# Reshaping a minibinder against an iron-sulfur cluster assembly accessory protein

The target, an iron-sulfur cluster assembly accessory protein from Myxococcia: MPSITITGRAAKVMREQLQRRGTPQAKIRFGIRGGGCTGYSYLFEFEDKEPRDSDFVVVKDGVTVIVDPKSMRVVDGTEIDFETGIRGHGFRFNNPNVQDSCGCGESITF

The starting 65-residue minibinder: DLQVIARREDDRLHATARRDGETWRFTSIRDPADGNFILRLPDGRRLFVPADDRNPAADIAAFLQ

Predicted complex (target, then binder):
């Protein structure tokens, strides 16, 4: 089984964003999509559809995050966190299997 | 503090639960008679996951709370 870690901070923000959107029972899709400068970027968006049977479903503190099996091969081991700071804030994806990404791979915020 | 990851693959349900540094692993095969899954906990309890359950990870999480 793959290992995705969602921090309590990230789960709290996800829950708040779902409530602000008016869909507190919706899910969040996490994965990889093409189109970055090296061919891949993170996908992190609201998901209103039910998971497919092949999807990995992660539940933390009442929030459901869905990861498709192709994406999981890449994001396995990722910690999903949320940072705050003077110069900015947003979701952070800490993947120990990624050496360096291109500068176009910034965190996606809602 | 509980996190659950689950996936269905063909006739199997795989799940991992983690709480307070403790990890449980579950694998169950769909019962051909009714399509349900039965997960056996280390303490001997059983959790039934219905065949039409759209989010088994959430049900496992609720059961372990």
């Amino acid at each position: 089984m793959p290992s995705i870690t969602i921090t309590g901070r990230a789960a709290k923000v996800m829950r708040e964003q779902l409530q602000r959107r008016g869909t507190p029972q919706a899910k969040i899709r996490f994965g990889i999509r093409g189109g970055g400068c090296t061919g891949y970027s993170y996908l992190f968006e609201f998901e209103d559809k039910e998971p497919r049977d092949s999807d990995f479903v992660v539940v933390k503190d009442g929030v459901t995050v869905i990861v498709d099996p192709k994406s999981m091969r890449v994001v396995d081991g990722t910690e999903i966190d949320f940072e705050t700071g003077i110069r900015g804030h947003g979701f952070r994806f800490n993947n120990p299997n990624v050496q360096d990404s291109c500068g176009c791979g910034e965190s996606i915020t809602f | 503090d509980l996190q659950v990851i689950a996936r269905r693959e063909d006739d199997r349900l795989h799940a991992t639960a983690r709480r307070d540094g403790e990890t449980w692993r579950f694998t169950s095969i769909r019962d051909p008679a009714d399509g349900n899954f039965i997960l056996r906990l280390p303490d001997g309890r059983r959790l039934f996951v219905p065949a039409d359950d759209r989010n088994p990870a959430a049900d496992i999480a609720a059961f372990l709370q």

The site combines the target's N-terminus, its F56–K60 strand and the loop just before it. The binder's first strand pairs with that strand, V4 against target V59 and A6 against target V57, while its second strand and helix flank the pairing. All structures here are modeled, so every effect on binding is a prediction, not a measurement.

## The strands and the helix beside them

Round 1 makes R8K, T16I and D59E, and the calculation favors the set. On the first strand, K8 keeps arginine's salt bridge to target D53. On the second, I16 rests against target M1, which threonine only grazed, and binder I5 gains contact with target F56. The helix residue E59 makes no lasting contact. Better hydrophobic packing may explain the gain, and all three mutations enter the current lead.

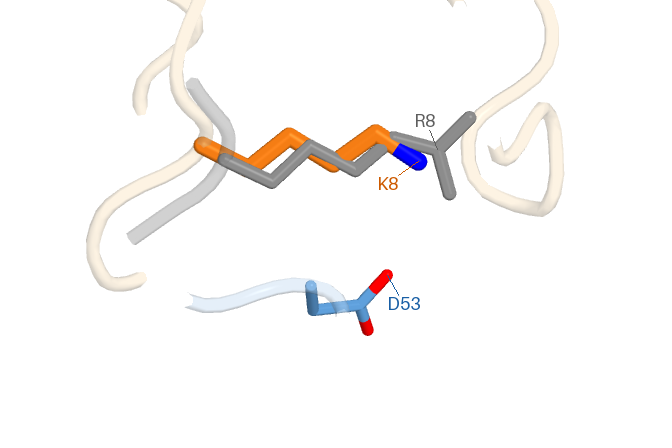
R8K beside target D53, with the old side chain gray, the new one orange and target residues blue. Throughout, dashed lines are the polar contacts of just the one model drawn; the description keeps to bonds found in a majority of the models.

Round 2, R18Q with A57V, is predicted to be very harmful. The second strand loses R18's faint contact with target S3, and the helix's new valine meets target V57 and V59, just as alanine did. Binder K8 also loses its salt bridge, perhaps because the extra bulk shifts the binder.

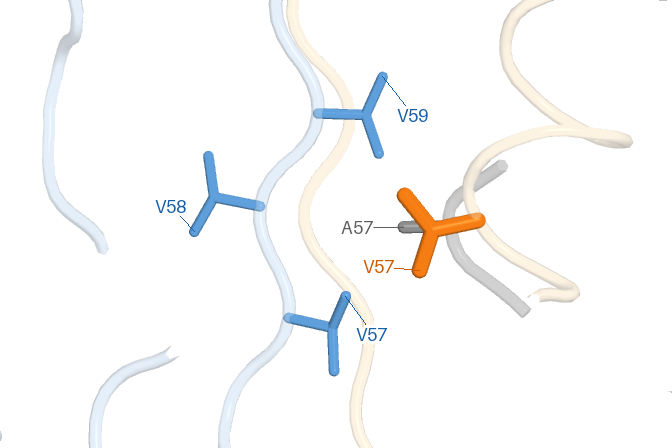
A57V with target V57, V58 and V59.

In round 3, D1Y, R7L and A58V are strongly disfavored, and no reliable bound structure emerges. Binder D1 lay near target K60, and A58 skimmed target V59. R7 lay against target F56 and hydrogen-bonded to the backbone of target S54, a bond that leucine's side chain cannot make.

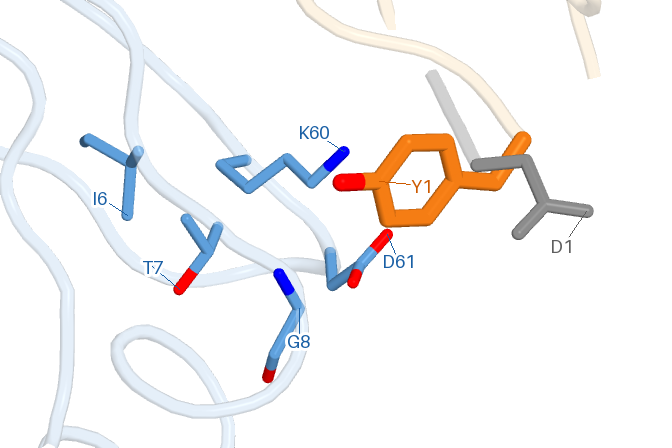
D1Y overlaid on the earlier pose, near target K60 and D61.

Round 4 pairs Q3M with H14Q, and the calculation strongly disfavors it. Binder Q14 still touches target M1. Methionine at position 3 keeps contact with target V58 and K60 and adds T5, but gives up glutamine's hydrogen bonds to the backbone of target I4 and I6. Added packing seems a poor trade for those bonds.

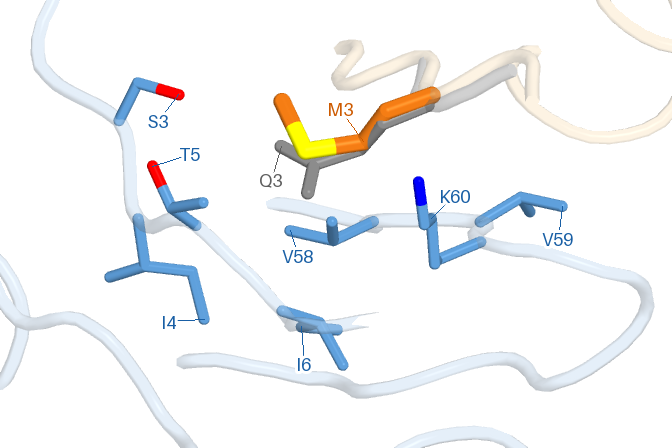
Q3M among target I4, T5, I6, V58 and K60.

R54Q and A57I, in round 5, are predicted to do great harm, leaving the binder's placement uncertain. In the current lead, loop residue R54 reaches target E50 and P51 and forms a salt bridge with D53. Glutamine removes that charge, while isoleucine may crowd the helix against target V57 and V59.

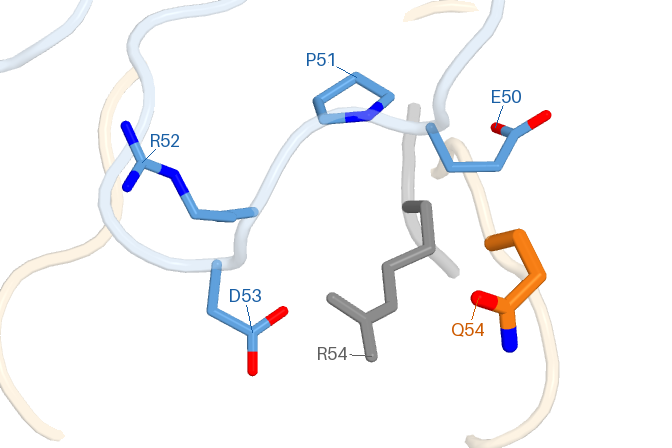
R54Q overlaid on the earlier pose, beside target E50 through D53.

## The center of the strand pairing

Round 6 brings V4F and I5K, which are heavily disfavored and yield no trustworthy complex. Binder V4 shared backbone hydrogen bonds with target V59, and I5 nestled among target M1, S3, F56 and V58. Lysine would put a charge into that largely oily patch, and both mutations remove branched side chains well suited to strands.

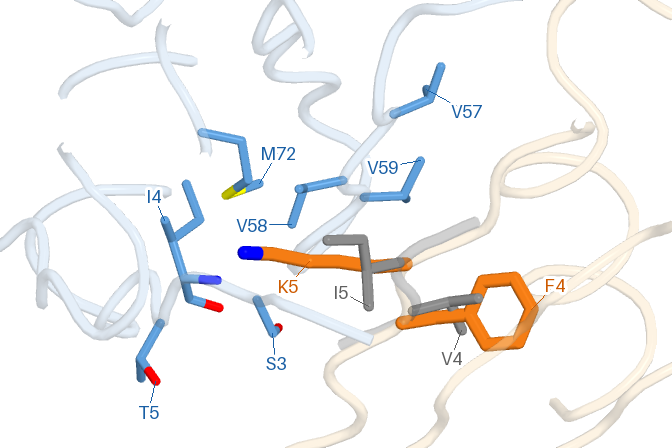
V4F and I5K overlaid on the earlier pose, near target S3 and V57 through V59.

Round 7 combines V4F with N55V and is predicted to be very harmful, again without a dependable structure. Valine cannot reproduce the hydrogen bond from binder loop residue N55 to target T64. Two poor results cast suspicion on phenylalanine beside target V59, though it is never tested alone.

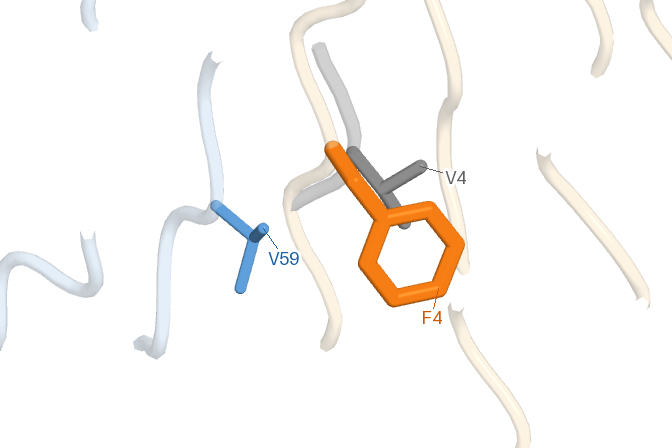
V4F overlaid on the earlier pose, next to target V59.

The calculation strongly disfavors round 8's V4A, A6S and H14N. Backbone pairing with target V59 and V57 survives, and binder N55 even gains contact with target V57, but N14 hardly reaches target M1. Smaller or more polar side chains probably bury less hydrophobic surface, so pairing alone appears insufficient.

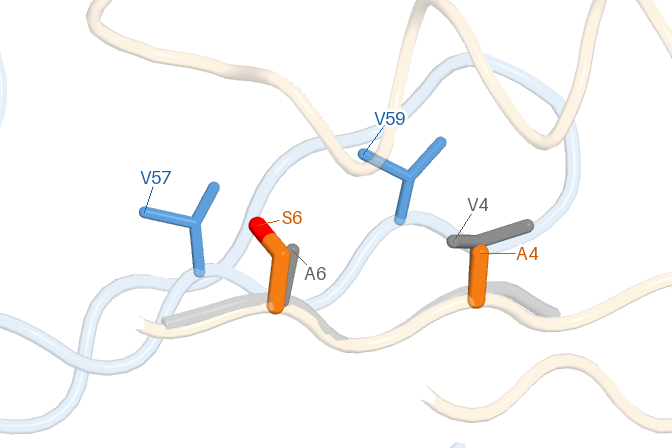
V4A and A6S opposite target V59 and V57.

For round 9, I5S and A6I, the prediction is severe harm, with no convincing bound arrangement. Serine is too small and polar to replace isoleucine against target M1, F56 and V58. Isoleucine at position 6 may be too large where the binder pairs with target V57.

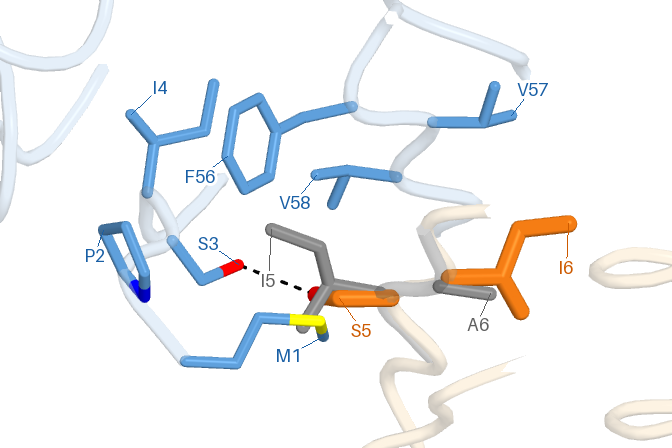
I5S and A6I with target M1, F56, V57 and V58.

Round 10 introduces R7M, A15F and I16P, a strongly disfavored trio whose docking is uncertain. Methionine lacks R7's polar group for bonding to target S54. Binder A15 only brushed target M1, while I16 leaned on it. Proline has no backbone NH and could disrupt the second strand itself.

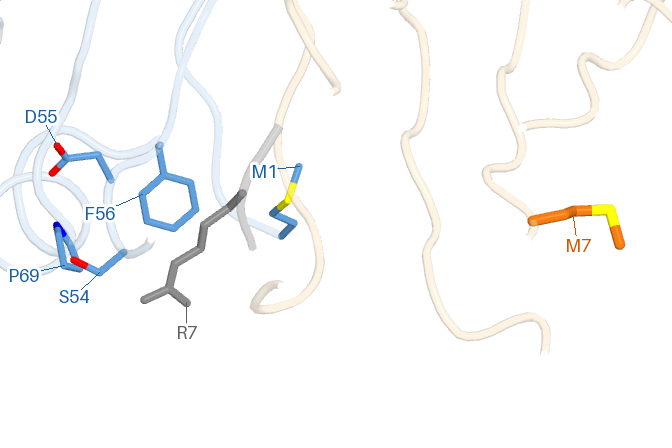
R7M overlaid on the earlier pose, near target S54 and F56.

## The helix and the loop before it

Round 11's A6M and A61V are predicted to be very harmful. Locally they look attractive: M6 keeps its backbone pairing and adds side-chain contact with target V57, and the helix's V61 presses on target V59. However, binder N55 loses its bond to target T64, and A57 loses target V59. The larger side chains may wedge the helix away.

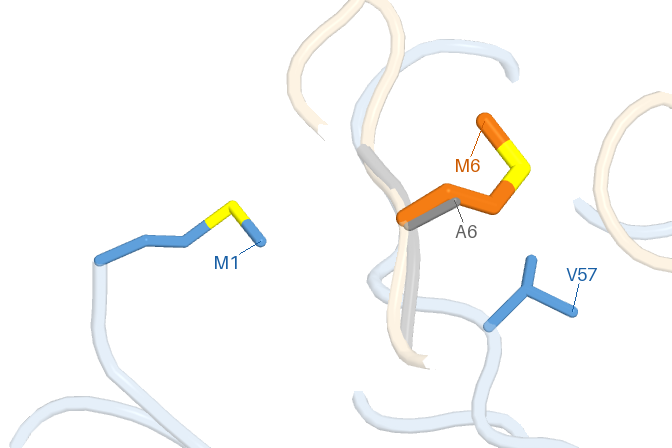
A6M with target M1 and V57.

A57D and A61S make up round 12, which the calculation heavily disfavors and cannot place with confidence. Binder A57 sat against target V57 and V59, with A61 at the edge of V59. Burying an aspartate against these valines is likely costly, and serine makes the face more polar still.

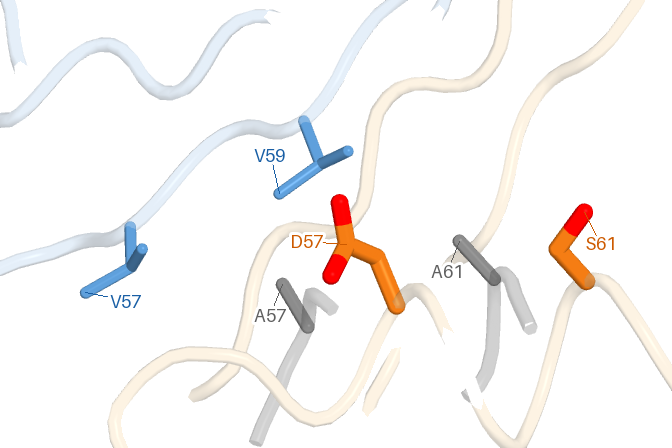
A57D and A61S overlaid on the earlier pose, facing target V57 and V59.

Round 13, I38E with N55T, is predicted to be helpful. Position 38, on the binder's fourth strand, has no stable target contact before or after. T55 exchanges the hydrogen bond to target T64 for packing against target P51 and V57, which suits threonine's methyl group. Binder A61 settles onto target V59, although R54 loses target E50. The loop may fit more snugly, and both mutations join the current lead.

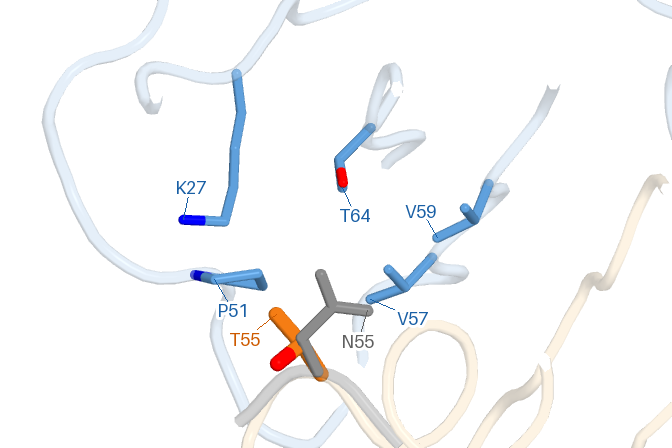
N55T among target P51, V57 and T64.

## The ends of the first strand

In round 14, D1Q and L2K are strongly disfavored by the calculation. Glutamine removes a like-charge encounter with target D61, but also the salt bridge to target K60. Position 2 stays at the fringe, now with a positive charge near that lysine, and binder H14 loses target M1. The salt bridge may be worth more than the repulsion costs.

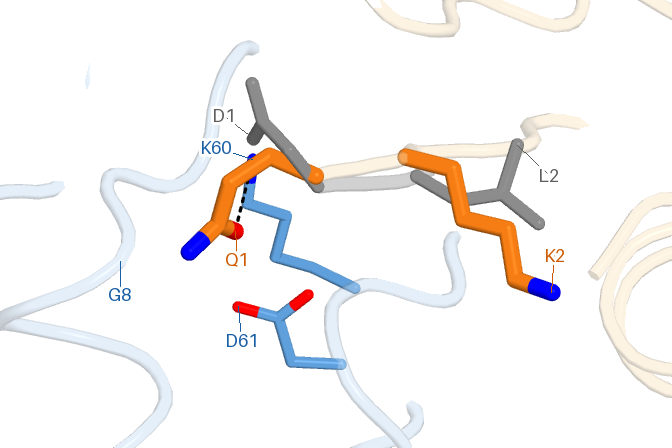
D1Q and L2K near target K60 and D61.

Round 15 tries Q3L, K8H and T55V, predicted to be very harmful and giving no credible complex. Leucine cannot make Q3's bonds to the target backbone, and mostly neutral histidine is a weak partner for target D53. Valine keeps T55's shape beside target P51 and V57 but lacks its hydroxyl.

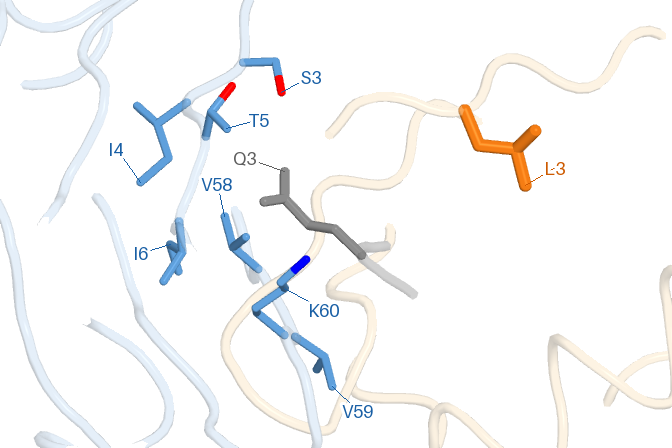
Q3L overlaid on the earlier pose, near target I4, I6, V58 and K60.

The calculation favors round 16's R7H and D34T, and both are carried forward. Like arginine, H7 hydrogen-bonds to the backbone of target S54 and lies against target F56, so a positive charge seems unnecessary there. Binder loop position 34 has no consistent target contact either way. The contacts do not explain the gain.

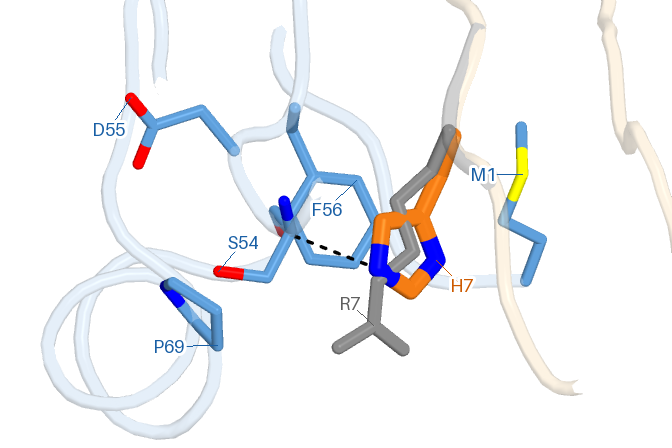
R7H beside target S54 and F56.

Round 17 restores two original residues with H7R and T55N, and is predicted to be harmful. Position 7 keeps the same partners. N55 regains target T64 but gives up target P51 and V57, and binder A61 slips off target V59. This supports the value of T55's packing, though H7R may contribute too.

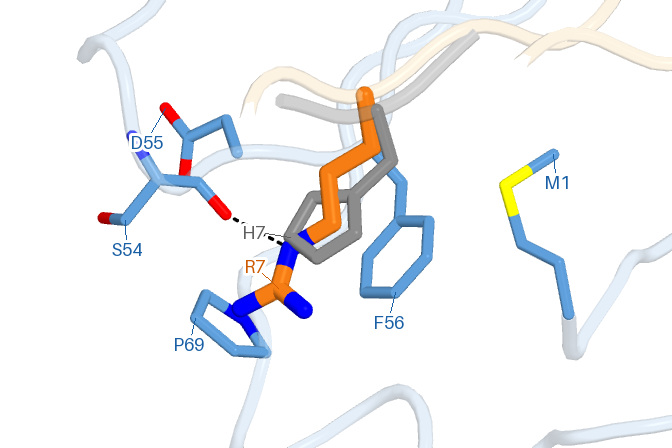
H7R beside target S54 and F56.

## The whole interface

The best design comes from round 16 and carries R7H, K8 in place of R8, T16I, D34T, I38E, N55T and D59E. The calculation strongly favors it over the start and is confident in its interface.

Its sequence: DLQVIAHKEDDRLHAIARRDGETWRFTSIRDPATGNFELRLPDGRRLFVPADDRTPAAEIAAFLQ

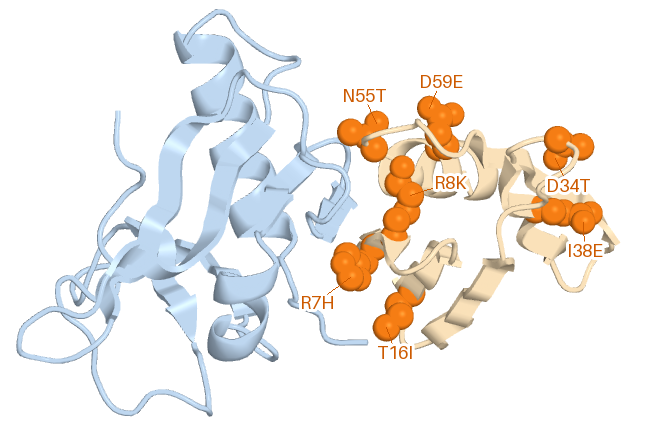
The final complex, with the target pale blue, the binder pale orange and changed side chains as orange spheres.

Mutations always came in groups, so preferences at single positions are inferences. The predictions favor a strand paired with target V57 and V59, with valine at binder position 4 and alanine at 6. Hydrophobic I5 covers target M1, F56 and V58, while H14 and I16 also meet M1. Threonine at 55 fits against target P51 and V57, and alanines at 57 and 61 seem to let the helix sit close.

Around that core, the predictions favor polar anchors: an acid at binder position 1 for target K60, glutamine at 3 for the backbone of target I4 and I6, a hydrogen-bonding residue at 7 for target S54, and a positive charge at 8 for target D53. Binder R18 and R54 add hydrogen bonds to target S3 and P51. The calculations argue against extra bulk facing the target's valines, charges in the hydrophobic core, proline in a strand, and trading polar anchors for greasy side chains.